# Minibinder variants against a Complex 1 LYR protein

The target is the Complex 1 LYR protein domain-containing protein from Pleocyemata.

Target sequence: MAAGGRREALALYKALLRESGKFTSYNYREYALRRVRDGFRKAKSLTTEADQKRELEMAKESLQVIKRQVVLGNLYRSPTLVIEK

Starting binder sequence: SEELKGFSEEEKEAVMEIIGDFRAFAEEYEAKAEALKTSDDAEAKRILLFSVEHMSNFFRDFFEFLGVDGLEEHQALVARADALAEEAKALVAQ

Every structure here, and every gain or loss in binding, is a computational estimate rather than a measurement.

## Binder helices and the N-terminal loop

Round 1. When I18M and H54Y go into the starting binder, predicted affinity falls sharply. Binder I18, on helix 1, rests against target Y13, and binder H54, on helix 2, against target R34. The variant has no reliable placement on the target, so its contacts are unknown. The flexible methionine or the larger tyrosine could be responsible, and neither is kept.

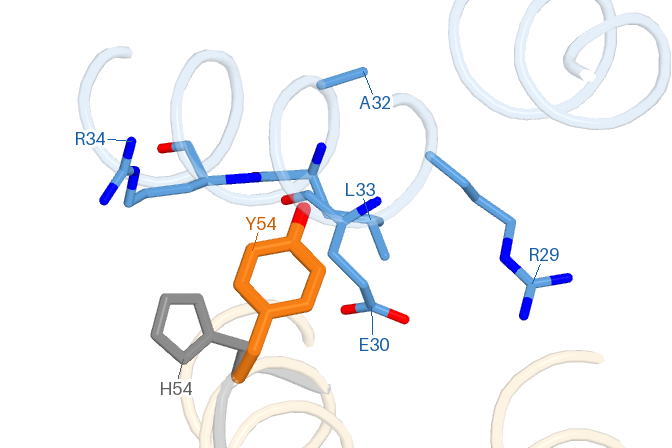
H54Y near target R29, E30, L33 and R34, with the variant laid onto the earlier pose, the old side chain gray, the new one orange and target residues blue. In every panel, a dashed line is a polar contact in that particular model; a bond that most other predictions lack is treated as absent in the text.

Round 2. Carrying F7H and F59I, the binder is expected to attach far less firmly. Its loop residue F7 lies against target R6, and its F59, on helix 2, touches target Y13. No dependable pose emerges. Giving up these nonpolar rings may cost packing, though the two effects cannot be separated. The start remains the best design so far.

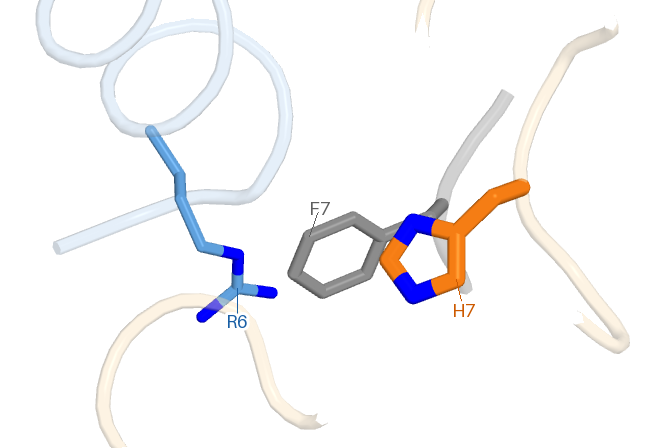
F7H beside target R6.

Round 3. H54D greatly weakens predicted binding. Aspartate replaces the helix 2 ring that leans on target R34, and the complex is no longer modelled with confidence. An acid would seem to suit a neighboring arginine, so the contacts do not explain the loss. The start stays.

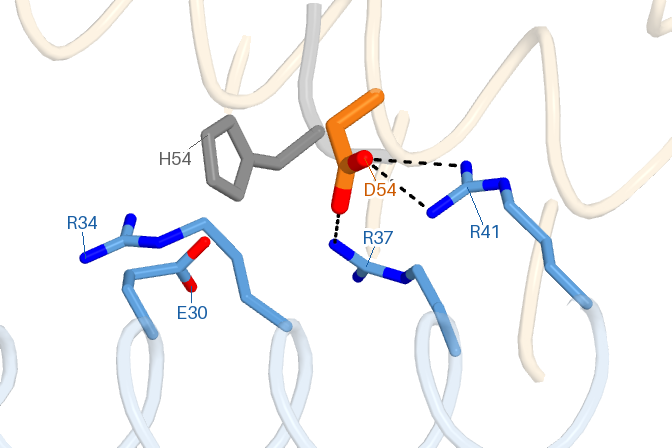
H54D among target E30, R34, R37 and R41.

Round 4. E17Y with H54D probably leaves the binder holding more tightly, according to the prediction. On helix 1, binder E17 forms a salt bridge with target K14, whereas Y17 spreads across target K14, L17 and R18. Binder D54 pairs with target R37 and R41 and makes a backbone hydrogen bond to R41, although it sits near the like charge of target D38.

The pose shifts: binder F7 reaches target L10, and binder E11 pairs with target R7. Binder D21 loses its hydrogen bond to target Y13, while binder N57 and F58 leave target R37 and L33, respectively. Since H54D alone does badly, Y17 appears to make the difference, perhaps by covering nonpolar surface with its ring. Both edits carry forward.

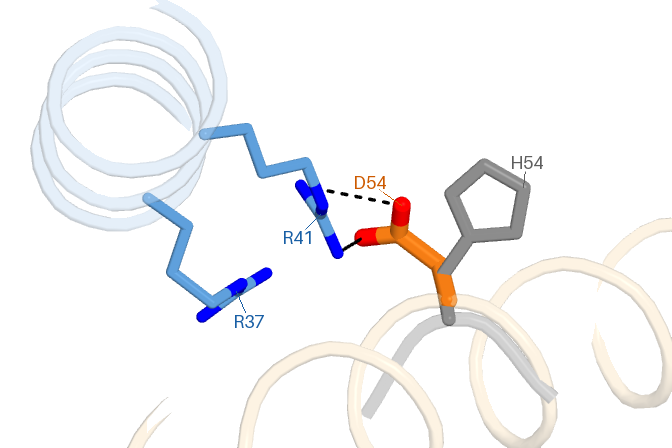
H54D with target R37 and R41, the old binder laid onto the new pose.

## Around target L10, Y13 and K14

Round 5. I18Y with Y29W is computed to be strongly unfavorable for binding relative to the best design so far. Both sit on binder helix 1, where I18 contacts target Y13 and Y29 only grazes target Y26 and E30. The variant's pose is uncertain. Each edit adds bulk, which may keep the helix from seating, and both are dropped.

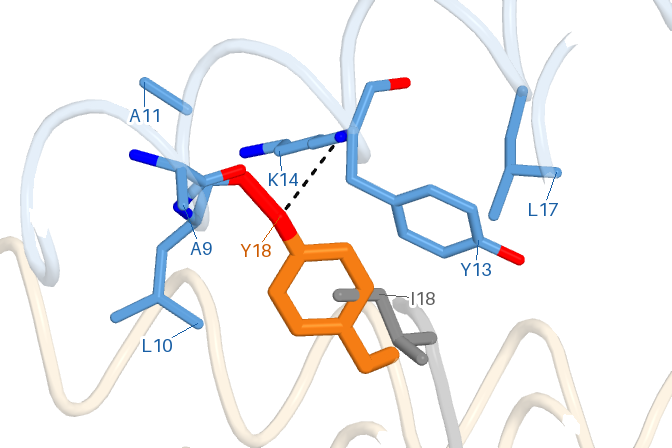
I18Y near target L10, Y13, K14 and L17.

Round 6. A14D in the binder: predicted to bind much more poorly than the best design so far. This helix 1 alanine tucks against target L10 and K14, and with aspartate there is no trustworthy pose. Burying a charge against leucine plausibly costs more than the nearby lysine could repay. Alanine stays.

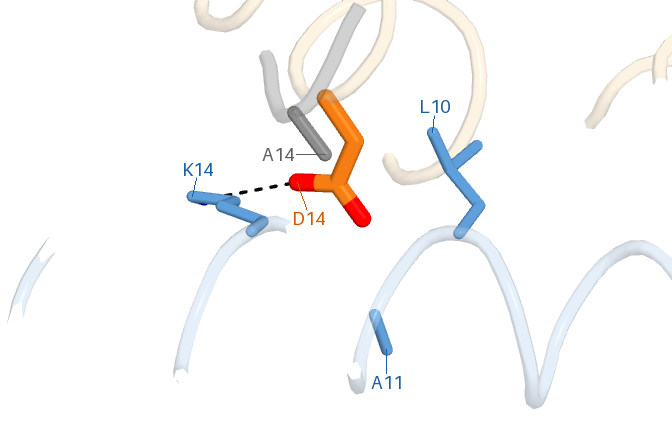
A14D facing target L10, A11 and K14.

Round 7. With V15W in the binder, computed affinity drops steeply. Binder V15, also on helix 1, touches target L10. The variant cannot be placed reliably, which suggests that tryptophan, although hydrophobic, is too large for this space. The edit is discarded.

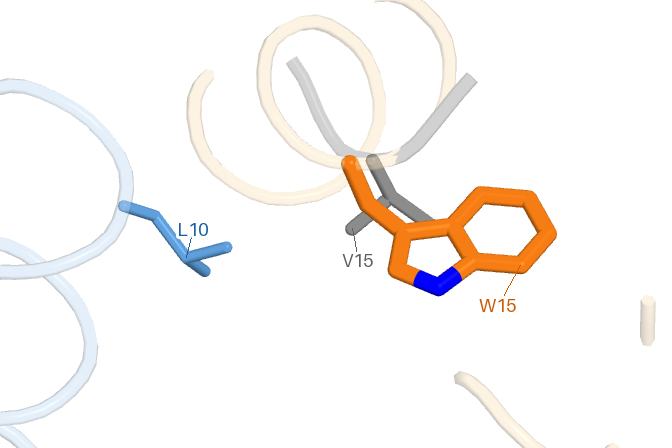
V15W next to target L10.

Round 8. Carrying Y17R and F58H, the binder is predicted to hold on much less firmly. Binder Y17 covers target K14, L17 and R18, while binder F58, on helix 2, sits among target Y13, R37, F40 and R41. The new contacts are unresolved. Arginine may be repelled by its basic neighbors, and histidine may be too polar for its site. Neither edit is retained.

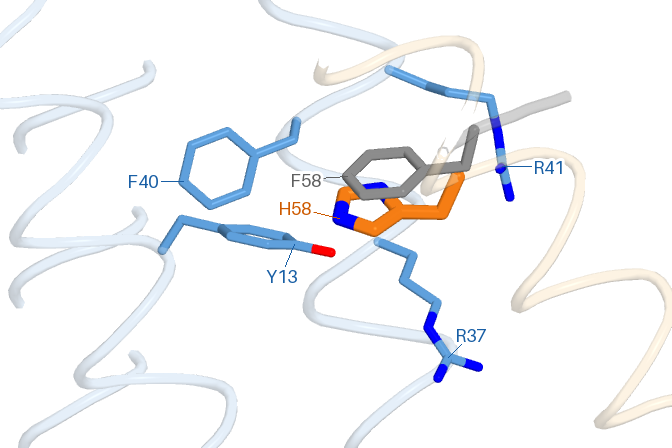
F58H among target Y13, R37, F40 and R41.

Round 9. E13Q with Y17Q markedly weakens modelled binding. On binder helix 1, E13 only brushes target K14, while Y17 lies along target K14, L17 and R18. No clear pose results. Loss of the ring is the likelier cause, but removing an acid near a lysine could also matter. The round 4 design stands.

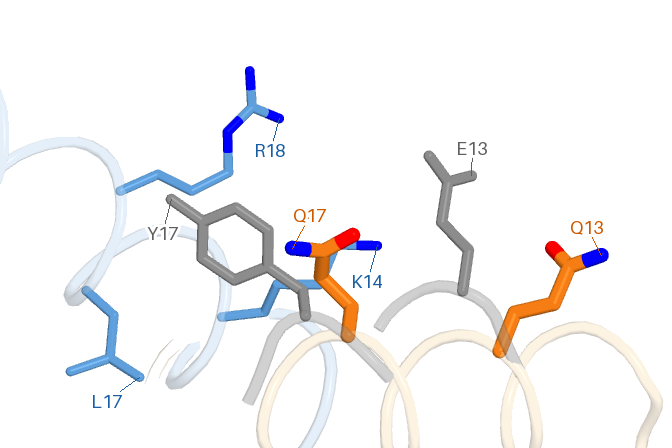
Y17Q and E13Q with target K14, L17 and R18.

## Helix 2 and its neighbors, from target R6 to R41

Round 10. By prediction, L66R probably leaves the binder attached far less tightly. Binder L66, on helix 2, nestles against target R6 and L10, and the variant lacks a credible pose. Arginine would put a positive charge beside both another arginine and a nonpolar side chain, a likely mismatch. Leucine stays.

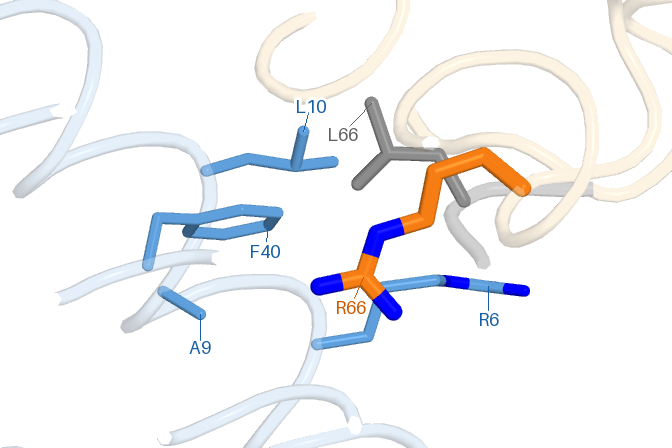
L66R near target R6, A9, L10 and F40.

Round 11. F58L with F62L is favorable for predicted binding. On binder helix 2, L58 keeps the phenylalanine's contacts with target Y13, R37 and F40, gives up R41, and adds L16, L33 and V36. Binder L62 retains target Y13 and F40 and adds A9.

The pose moves again. Binder G6 regains a backbone hydrogen bond to target R6, binder E11 switches its salt bridge from target R7 to R6, and binder F7 leaves target L10. The smaller leucines may let the helix settle more snugly into this nonpolar patch. Both edits join the best design so far.

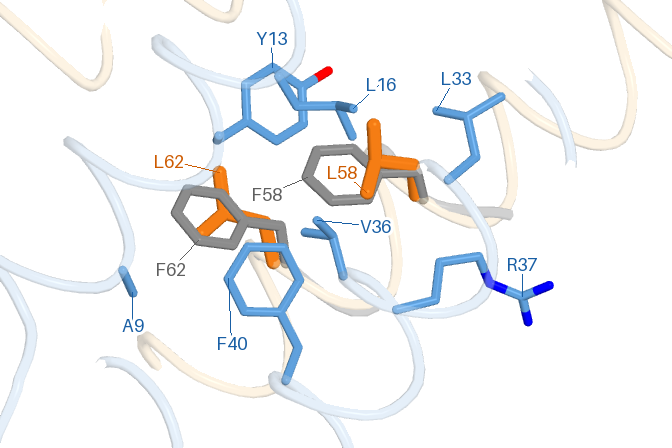
F58L and F62L with target A9, Y13, L16, L33, V36, R37 and F40, the old binder laid onto the new pose.

Round 12. A14L and L62Y in the binder: expected to bind far worse than the best design so far. Binder A14 meets target L10, and binder L62 fits against target A9, Y13 and F40. The variant's position is undetermined. Both side chains grow, so crowding at either site is plausible, as is a cost for burying the tyrosine hydroxyl. Both edits are dropped.

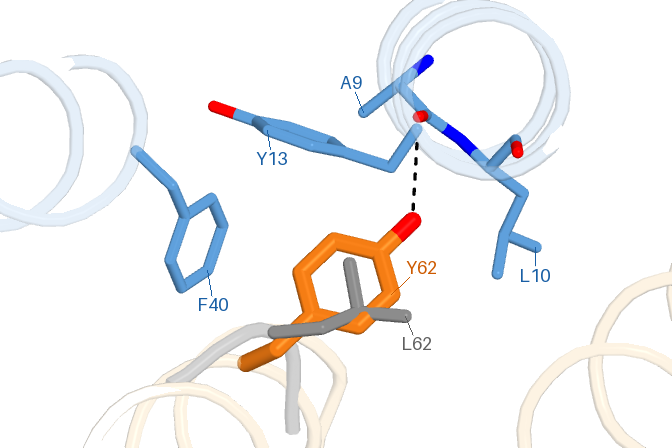
L62Y among target A9, L10, Y13 and F40.

Round 13. When F7L goes into the binder, predicted affinity falls a long way. The binder's loop phenylalanine rests on target R6, and leucine yields no convincing complex. Histidine here also accompanies a loss in round 2, so the arginine may prefer a flat, nonpolar ring. F7 stays.

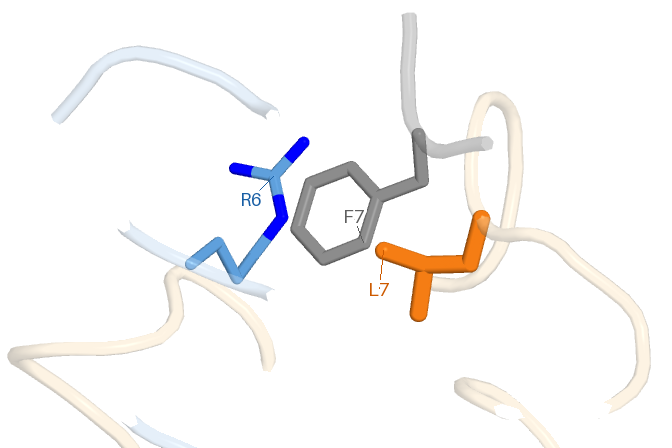
F7L beside target R6.

Round 14. Carrying D61A, the binder is predicted to attach far more firmly. Binder D61, on helix 2, forms salt bridges with target R37 and R41 and touches F40 and R41. Alanine simply sits against target R37 and F40. Elsewhere, binder D54 gains contact with target E30 and R34, binder N57 leaves target R37, and binder E64 trades its salt bridge with target K44 for plain packing.

The gain comes despite the lost salt bridges. Stripping water from an aspartate beside target F40 may cost more than those pairings return, whereas a methyl group buries easily and favors a helix. The edit carries forward.

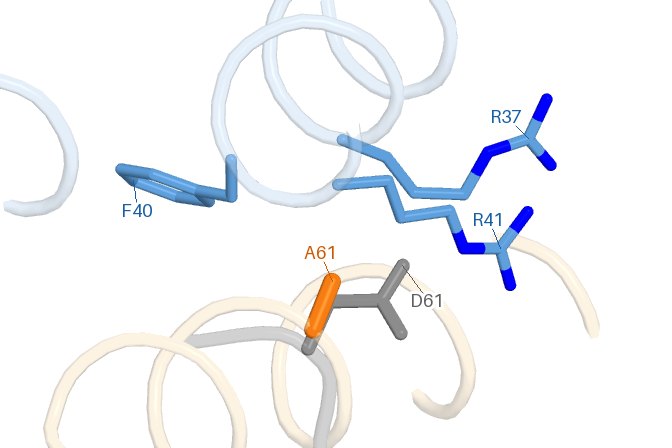
D61A with target R37, F40 and R41.

## The nonpolar surface from target L10 to F40

Round 15. L66W severely weakens computed binding. Binder L66 adjoins target R6 and L10, and the tryptophan variant has no well-defined pose. Taken with L66R, this suggests that the site accepts a moderate nonpolar side chain more readily than a long or bulky one. Leucine is kept.

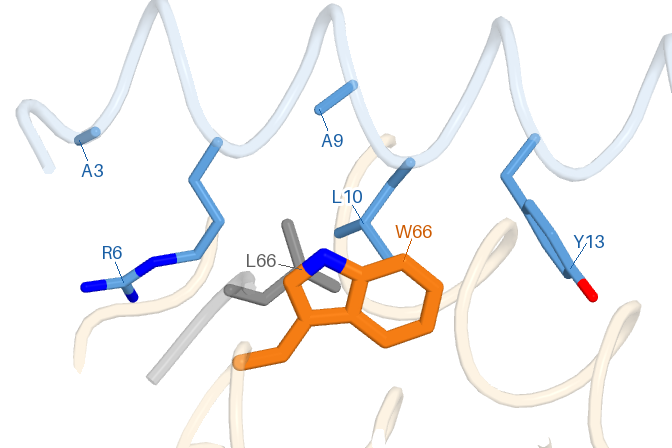
L66W near target A3, R6, A9, L10 and Y13.

Round 16. F7L with L58F probably leaves the binder holding much less tightly, as modelled. Binder F7 contacts target R6, and binder L58 reaches target Y13, L16, V36, R37 and F40. The replacements cannot be located with confidence. F7L is already harmful alone in round 13, so this pair says little about L58F. Neither is adopted.

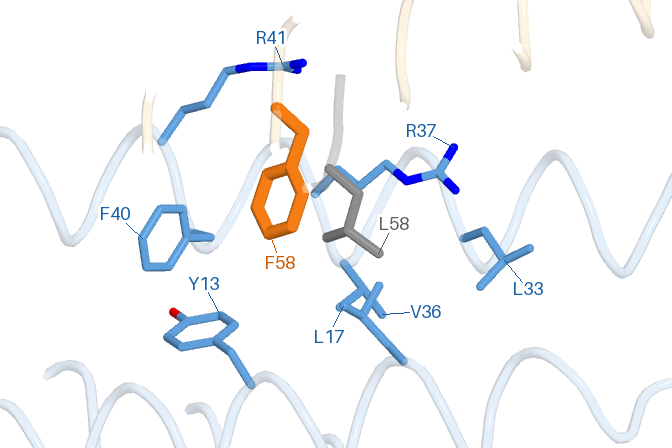
L58F among target Y13, L17, L33, V36, R37, F40 and R41.

Round 17. V15Y is highly unfavorable for predicted binding. Binder V15 now only skims target L10, yet replacing it leaves no reliable pose. That slight contact hardly explains the result. As with tryptophan, a large ring may crowd the interface or disturb the binder's own fold. Valine stays.

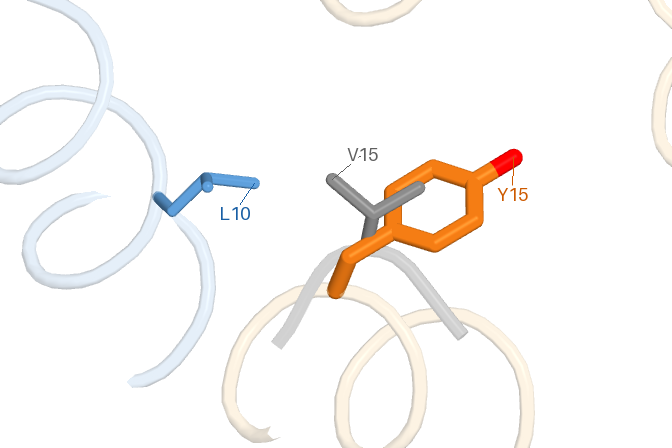
V15Y next to target L10.

Round 18. L58F in the binder: predicted to be a far poorer binder than the best design so far. Binder L58 fits among target Y13, L16, V36, R37 and F40, and restoring the ring makes the pose uncertain. This isolates position 58, and leucine is kept. Phenylalanine does dock in earlier designs, so the preference may depend on the fit that comes with binder A61 and L62.

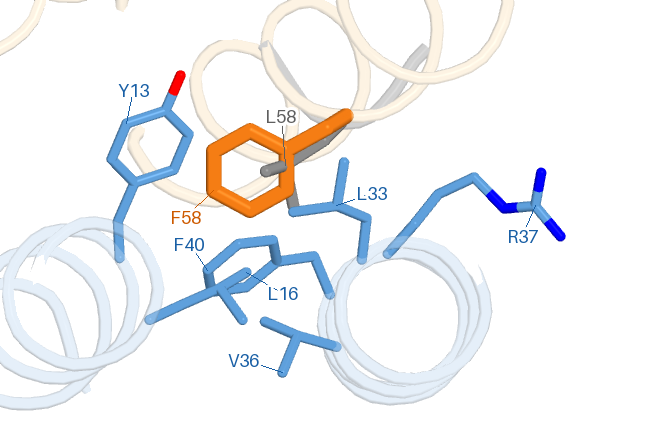
L58F with target Y13, L16, L33, V36, R37 and F40, the variant laid onto the earlier pose.

## The whole interface

The best design overall comes from round 14 and carries E17Y, H54D, F58L, D61A and F62L. It is predicted to bind far better than the start, with a confidently modelled interface.

Final binder sequence: SEELKGFSEEEKEAVMYIIGDFRAFAEEYEAKAEALKTSDDAEAKRILLFSVEDMSNLFRALFEFLGVDGLEEHQALVARADALAEEAKALVAQ

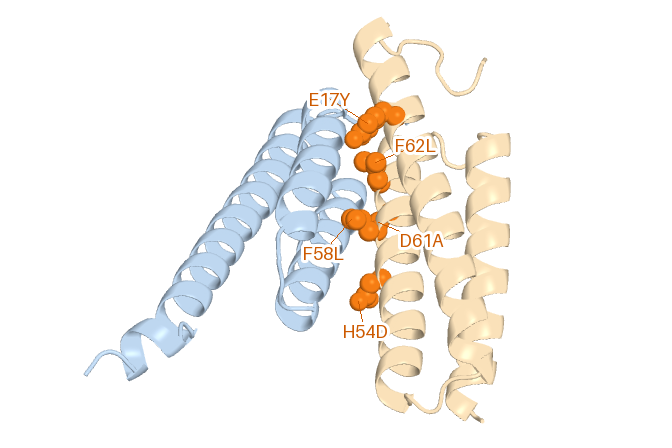
The final complex, with the target pale blue, the binder pale orange and the side chains that differ from the start as orange spheres.

The predictions favor compact nonpolar side chains on binder helix 2: L58, A61 and L62 against the patch around target Y13, R37 and F40, and L66 against target R6 and L10. Binder F65, never edited, makes broad contact that includes target A9, A43, K44 and L56.

In the binder's loop, they favor the F7 ring on target R6, which binder G6 and E11 also hold through polar contacts. Along helix 1, they favor small A14 and V15 near target L10, I18 against target Y13, and aromatic Y17 on target K14. Binder D54 ends up paired with target R34 but close to the like charge of target E30, and its own benefit is unproven.

The predictions argue against extra bulk at binder positions 15, 58 and 66, charge at 14 and 66, and loss of the ring at 7. Larger residues at 18 and 62 and polar replacements at 17 also fare poorly, though only in paired edits. At binder position 61 they favor alanine over aspartate, even with target arginines within reach.